Design review of a nanobody against an Immunity protein 30 domain-containing protein

The target is an Immunity protein 30 domain-containing protein from Lactococcus hodotermopsidis, and the sequence used here may cover just one domain of it.

Target sequence: MVSNMGKLLEEIKHSLENERDFNKTVNILKPLDEEVLREALICLAIDSQNMNYYFLILQLIQENETWTHHLTASRLLSVSLVSFEGAENIALNHLRRAIELDNDNVELKL

Starting nanobody sequence: QVQLQESGGGLVQAGGSLRLSCAASGSNFSRDDWGWYRQAPGKQREFVAISLPWPTAEAGSVKGRFTISRDNAKNTVYLQMNSLEPEDTAVYYCNVFKGIGQYWGQGTQVTVSA

Co-folded model of the target and the binder:
């Protein structure tokens, strides 16, 4: 549902920033489609400049390493958190890993 | 071959407005992420705005003054810049993310005089 993005963003932000419950927040994120996950994390990190949004996707990678999670991590560092020192190099490492994991994705290009 | 071409930059007085355009060729990006970044001399490249397939977001320093929009039929993204300040002076770059692909324009200079 298109109108549900605002409610989702509020739920994630409240769990991470107000309740300070990292594990609860990870569990909110796990069932999301990757596109929804990526859009949510990008928007929230732009507003807050909080590196914990990057640490959330790292935890998802730790539990289930997919090329799409690596792409999300790279995008987050390249867009929302680009001003953090080292972000570009770390984002590149995520892209390299995504390529290694995705043998069938014709959309991955550099 | 993908190419991005920015236009619309120039010199403007403080308080004025400019509209930047970025047209893509070589692929259709209607389902992809478009962004604007800027870089002033001696500074790191800074995020300005992004248009995801349907939400948009702008950096806090430009929120309320800058608006990103896209025209998928023209394969083009825009940045409407209002209430410009001298601190907005920079080279503005558009980019597009498609999968792991990242494509950049050559940049357009925006100069805001006091």
């Amino acid at each position: 549902m298109v109108s549900n993005m605002g409610k989702l963003l509020e739920e994630i932000k409240h769990s991470l920033e107000n309740e300070r419950d990292f594990n609860k927040t990870v569990n909110i994120l796990k069932p999301l489609d990757e596109e929804v996950l990526r859009e949510a994390l990008i928007c929230l990190a732009i507003d807050s400049q909080n590196m914990n949004y990057y640490f959330l996707i790292l935890q998802l990678i730790q539990e289930n390493e997919t090329w799409t999670h690596h792409l999300t991590a790279s995008r987050l560092l390249s867009v929302s958190l680009v001003s953090f020192e080292g972000a570009e190099n770390i984002a590149l490492n995520h892209l390299r890993r995504a390529i290694e994991l995705d043998n069938d994705n014709v959309e991955l290009k550099l | 071959q993908v190419q991005l071409q920015e236009s619309g930059g120039g010199l403007v007085q403080a308080g004025g407005s400019l509209r930047l355009s970025c047209a893509a060729s070589g692929s259709n990006f209607s389902r992809d992420d478009w962004g604007w970044y800027r870089q002033a001399p001696g500074k790191q490249r800074e995020f300005v705005a992004i248009s995801l397939p349907w939400p948009t977001a702008e950096a806090g320093s430009v929120k309320g003054r800058f608006t990103i929009s896209r025209d998928n039929a023209k394969n083009t993204v825009y940045l409407q810049m209002n209430s410009l300040e001298p601190e907005d002076t920079a080279v503005y770059y558009c980019n597009v993310f498609k999968g792991i692909g990242q494509y950049w324009g050559q940049g357009t200079q925006v100069t805001v005089s006091a």

The site is mostly helical. It combines nonpolar patches, around target I46 and V79 and around L95, I99 and L108, with the charged side chains of E39, D47 and R75. In the starting nanobody, CDR2 lies against target E39, I46 and V79, while CDR3 meets R75, V79 and the patch around L95. Binder D33 in CDR1 forms a salt bridge with target R75. The framework also takes part: binder F47 rests on target I46 and V79, binder Y37 hydrogen-bonds to the backbone of target S78, and binder K63 pairs with target D47.

All structures and changes in binding described here are computed predictions, with no laboratory measurement behind them. Residues are numbered sequentially along each chain, not by an antibody scheme. Each candidate makes one swap in the current lead, initially the starting nanobody, and is compared with that lead.

1. The candidate carries P53→V in CDR2, where the proline only grazes target E35 and E39. The predicted effect is positive, and this becomes the current lead. The backbone of V53 now hydrogen-bonds to target E39, probably because valine has the amide hydrogen that proline lacks. Nearby, binder W54 moves from target V2 to E39, binder P55 loses its contact with E39, and binder D33 ends up close to that same acid despite their like charges.

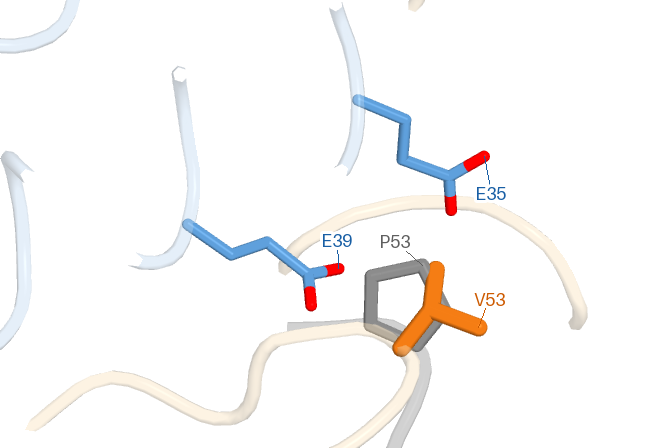
The P53→V swap beside target E35 and E39, with the old side chain in gray, the new one in orange and target residues in blue. Only one of the repeated predictions is pictured each time, with dashes for its possible hydrogen bonds; only those that persist from model to model count as bonds in the text.

2. In CDR3, I100→V shortens a side chain that lies against target L95, I99 and L108. The predicted effect is neutral, so the current lead keeps isoleucine. Valine reaches the same residues, which suggests that this nonpolar patch does not depend on isoleucine's extra carbon.

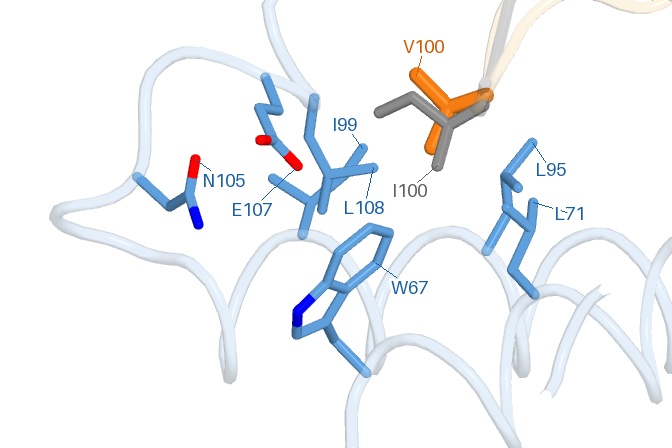
The I100→V swap among target residues including L71, L95, I99 and L108.

3. F97→E replaces a CDR3 aromatic ring that rests on target R75, S78 and V79. Here the predicted effect is strongly negative, and the swap is dropped. The nanobody can no longer be placed on the target with confidence, so there are no new contacts to read. Glutamate might in principle pair with target R75, but that possibility apparently cannot make up for losing the ring's broad surface.

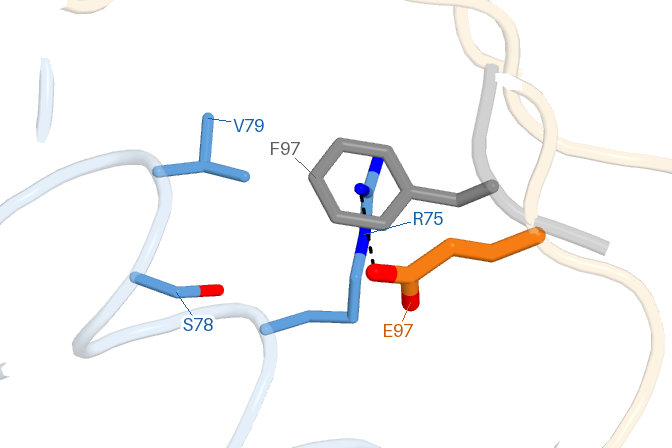
The F97→E swap with target R75, S78 and V79.

4. F97→D puts a shorter acid in place of the same ring, next to target R75, S78 and V79. The predicted effect is again large and negative, and phenylalanine stays. No dependable model of the complex emerges. Aspartate probably offers too little surface to cover target V79, and its charge would be costly to remove from water.

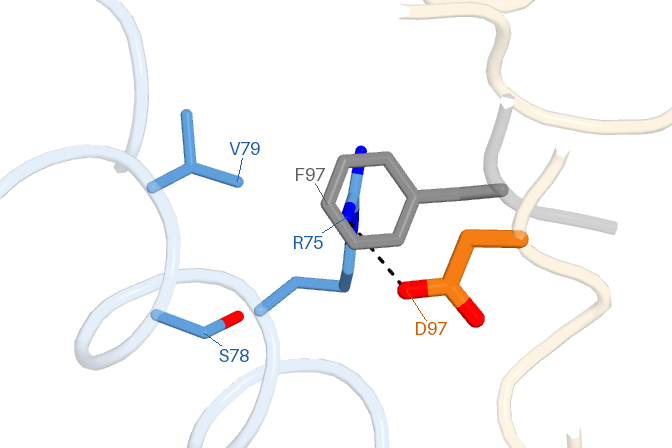
Target R75, S78 and V79 around the F97→D swap.

5. G99→L adds a side chain to a CDR3 position whose backbone hydrogen-bonds to target R75. This has a strongly negative predicted effect, and the current lead is unchanged. The binding arrangement becomes uncertain, so contacts cannot explain the result. A branched, nonpolar side chain may fit poorly here or may disturb the shape of the loop.

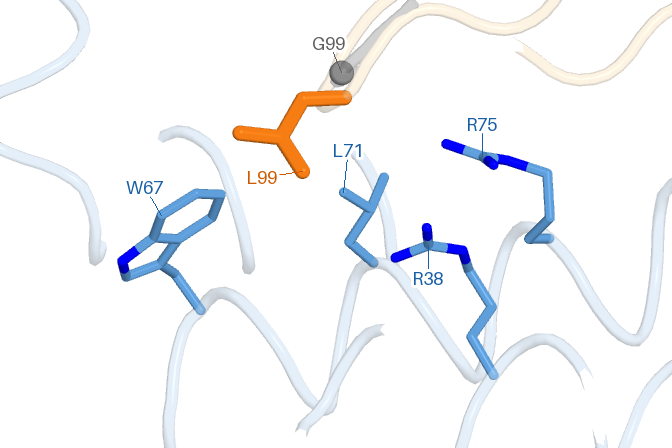
The G99→L swap near target R38, W67, L71 and R75.

6. Back in CDR2, L52→M changes a residue in contact with target E39 and I42. The predicted effect is strongly positive, and M52 joins V53 in the current lead. Methionine touches the same target residues, while binder P55 regains its contact with target E39. A flexible, unbranched chain may let the loop settle more closely against the helix, although so modest a change in contacts only partly explains the size of the gain.

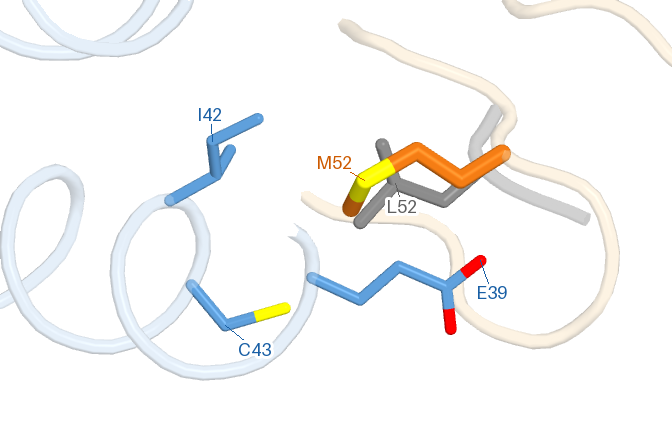
The L52→M swap alongside target E39, I42 and C43.

7. F97→Q brings a neutral, polar side chain to the position where the binder's ring covers target R75, S78 and V79. Its predicted effect is strongly negative, and it is not kept. Glutamine lies against target R75 and hydrogen-bonds to it, but no longer covers S78 or V79. The hydrogen bonds from binder Y37 to target S78 and from binder G99 to target R75 also disappear. The ring therefore seems to hold neighboring contacts in place as well as making its own.

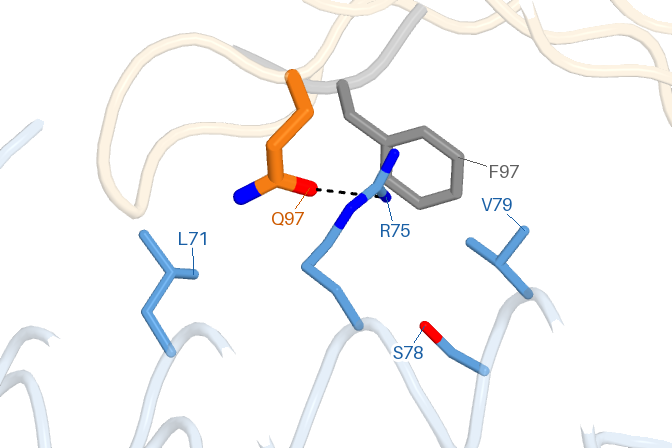
The F97→Q swap with target L71, R75, S78 and V79.

8. I50→V trims one carbon from a CDR2 residue that sits against target V79. The result is a large negative predicted effect, so isoleucine remains. Valine still touches target V79, and the contacts alone do not account for the loss. Looser packing is a plausible cause. The same swap is neutral at binder position 100, which shows how much a conservative change depends on its setting.

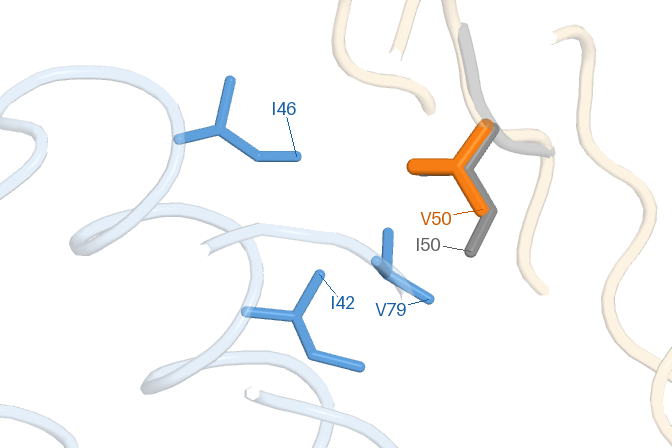
The I50→V swap near target I42, I46 and V79.

9. G99→E introduces an acid where the binder's glycine makes a backbone hydrogen bond to target R75. The predicted effect is neutral, and the current lead retains glycine. Glutamate preserves the backbone bond without adding a salt bridge. The position can evidently take a side chain, so leucine's problem may be its branching or its nonpolar character. The comparison is imperfect, because the leucine candidate lacks M52.

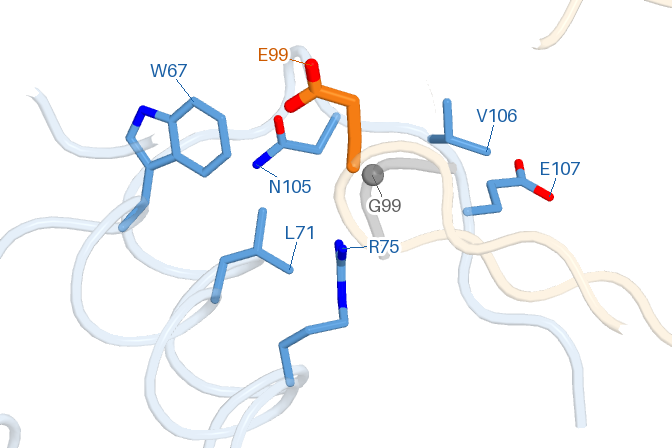
The G99→E swap among target residues including W67, L71, R75 and E107.

10. With F97→V, a small nonpolar side chain replaces the ring that meets target R75, S78 and V79. The predicted effect is strongly negative, and the candidate is set aside. Its position on the target is too uncertain to interpret. Hydrophobicity alone appears insufficient here, and the size and flat face of phenylalanine probably matter too.

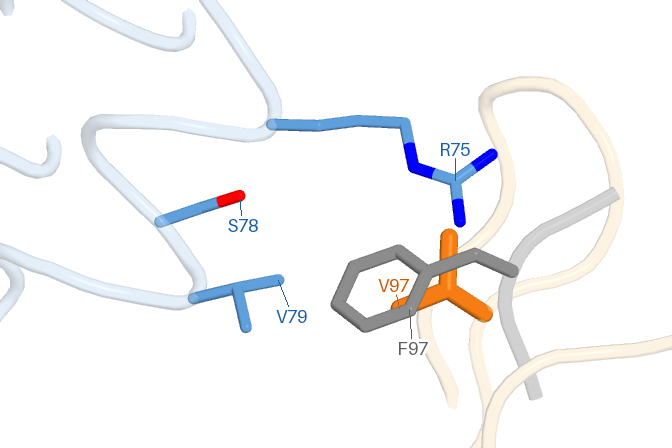
The F97→V swap next to target R75, S78 and V79.

11. A57→L enlarges a CDR2 residue that makes only glancing contact with target I46. The predicted effect proves strongly negative, and alanine stays. The model gives no reliable placement for this candidate. Leucine may crowd the target or the binder's own loop, since a light contact need not mean there is room to fill.

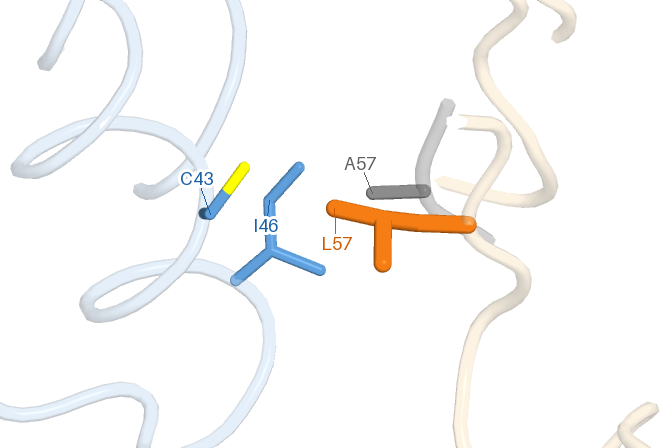
The A57→L swap beside target C43 and I46.

12. F97→E is repeated, now in a lead containing M52, and again removes the ring from target R75, S78 and V79. As in candidate 3, the predicted effect is strongly negative and the swap is discarded. The complex once more lacks a trustworthy arrangement, suggesting that the improved CDR2 cannot compensate for the loss of this CDR3 packing.

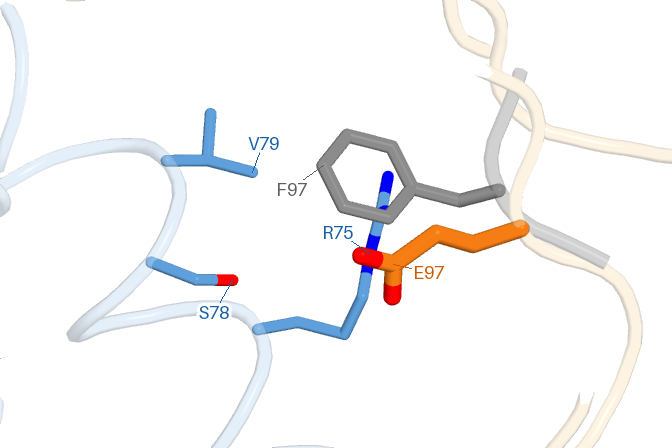
The repeated F97→E swap with target R75, S78 and V79.

13. At the end of CDR3, Y103→R replaces a tyrosine that leans on target L110, the last residue of the chain shown. The predicted effect is negative, and tyrosine is retained. Arginine only brushes target L110. A flexible, charged side chain is probably a poorer partner for that leucine than an aromatic ring.

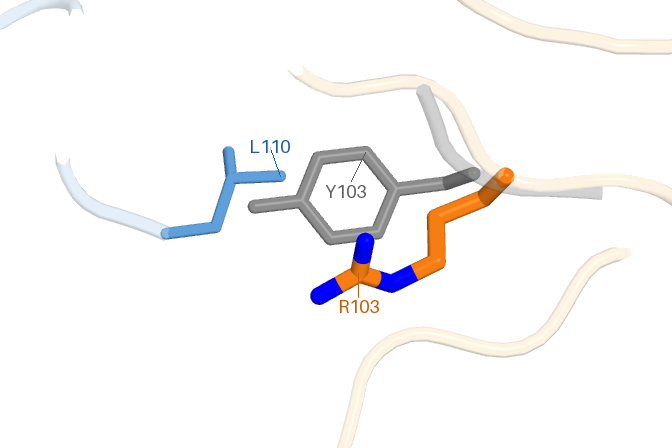
The Y103→R swap and target L110.

14. W54→L reduces the bulk of a CDR2 residue that, in the current lead, contacts target M1. This time the predicted effect is positive, and L54 is carried forward with M52 and V53. Its backbone hydrogen-bonds to target E39, and binder V53 now presses against target E35. The smaller side chain likely lets the loop approach the helix, trading a contact at the target's N terminus for better engagement of E39.

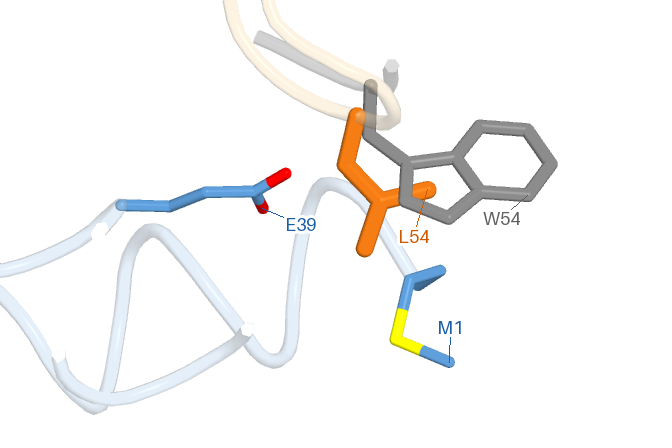
The W54→L swap with target M1 and E39.

15. V53→I lengthens the CDR2 residue that touches target E35 and bonds through its backbone to target E39. The predicted effect is neutral, leaving valine in the current lead. Isoleucine keeps the hydrogen bond but loses the packing against target E35. Together with candidate 1, this suggests that the backbone bond matters more here than the exact side chain.

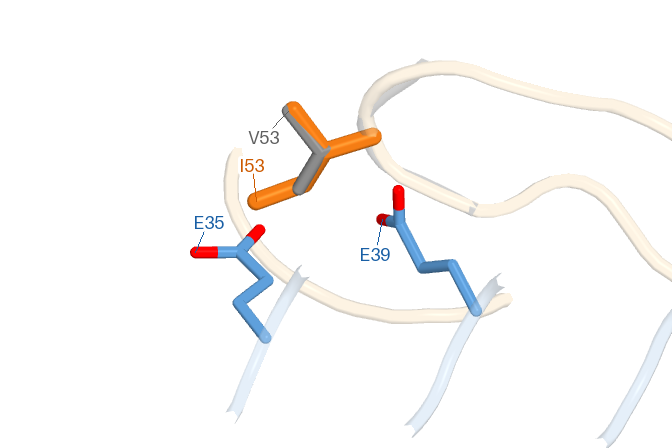
Target E35 and E39 beside the V53→I swap.

16. I50→N places a polar amide where the binder's isoleucine meets target V79. A strongly negative predicted effect follows, and the swap is rejected. No convincing bound arrangement is found. Taken with the valine result, this points to a position that needs both nonpolar character and enough bulk to fill the space against target V79.

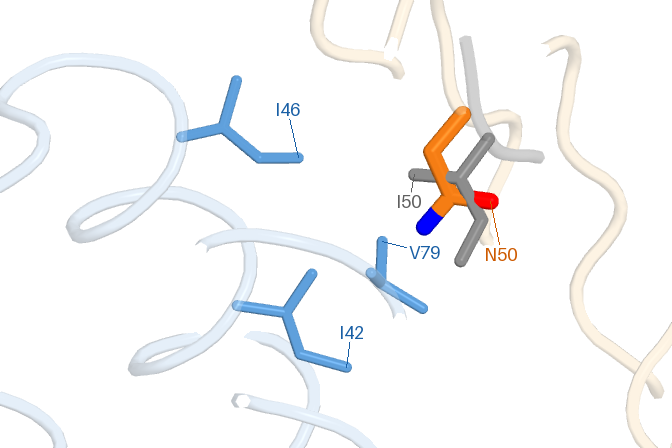
The I50→N swap with target I42, I46 and V79.

17. P55→L replaces a CDR2 proline that rests on target E39 and C43. The predicted effect is positive, and the candidate becomes the current lead. Leucine keeps those contacts, reaches target M5 and adds a backbone hydrogen bond to target E39. Binder L54 gains packing against target V36 and E39, and binder R31 in CDR1 forms a salt bridge with target E35. As at position 53, freeing a backbone amide probably helps, though its share cannot be separated from that of the other new contacts.

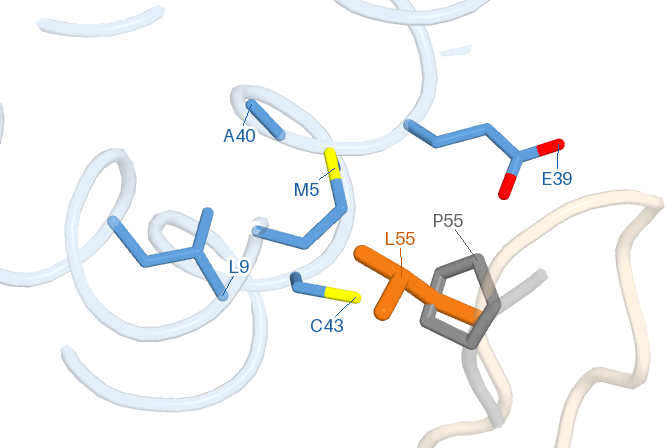
The P55→L swap among target M5, L9, E39, A40 and C43.

The best design overall combines L52→M, P53→V, W54→L and P55→L, all in CDR2. Relative to the starting nanobody, the predicted effect is strongly positive, and the interface is modelled with confidence.

Final nanobody sequence: QVQLQESGGGLVQAGGSLRLSCAASGSNFSRDDWGWYRQAPGKQREFVAISMVLLTAEAGSVKGRFTISRDNAKNTVYLQMNSLEPEDTAVYYCNVFKGIGQYWGQGTQVTVSA

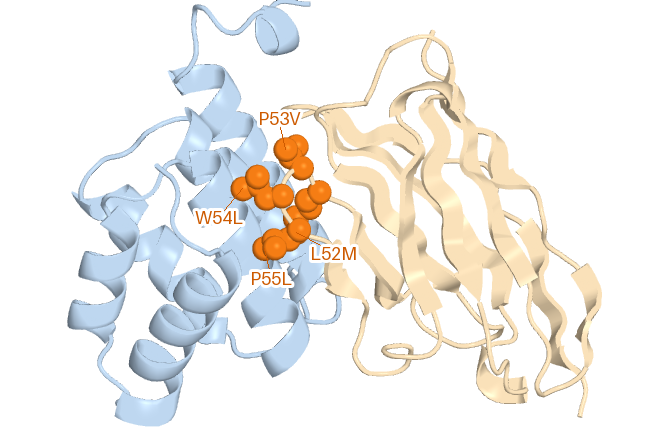
The whole final complex, with the target in pale blue, the binder in pale orange and side chains that differ from the start as orange spheres.

The predictions favor a binder that presents its CDR2 backbone to target E39. Binder positions 53, 54 and 55 all hydrogen-bond to that residue, and do best with medium-sized aliphatic side chains, which lie against target M5, E35, V36 and C43. Valine and isoleucine serve about equally at 53, leucine is preferred to tryptophan at 54 and to proline at 55, and methionine is much preferred to leucine at 52.

The predictions also favor keeping the nonpolar core around target V79, with the binder's phenylalanine ring at 97 and the full bulk of isoleucine at 50. Binder F47 shares that patch, and the modelled interface includes salt bridges from binder R31, D33 and K63 to target E35, R75 and D47 respectively, along with the bond from binder Y37 to target S78. No swap tests those supporting residues. There is some latitude in CDR3, where position 99 accepts glutamate and position 100 accepts valine, both without predicted gain. The binder features to avoid are proline at 53 or 55, smaller or polar replacements at 50 or 97, leucine at 57 or 99, and arginine in place of tyrosine at 103.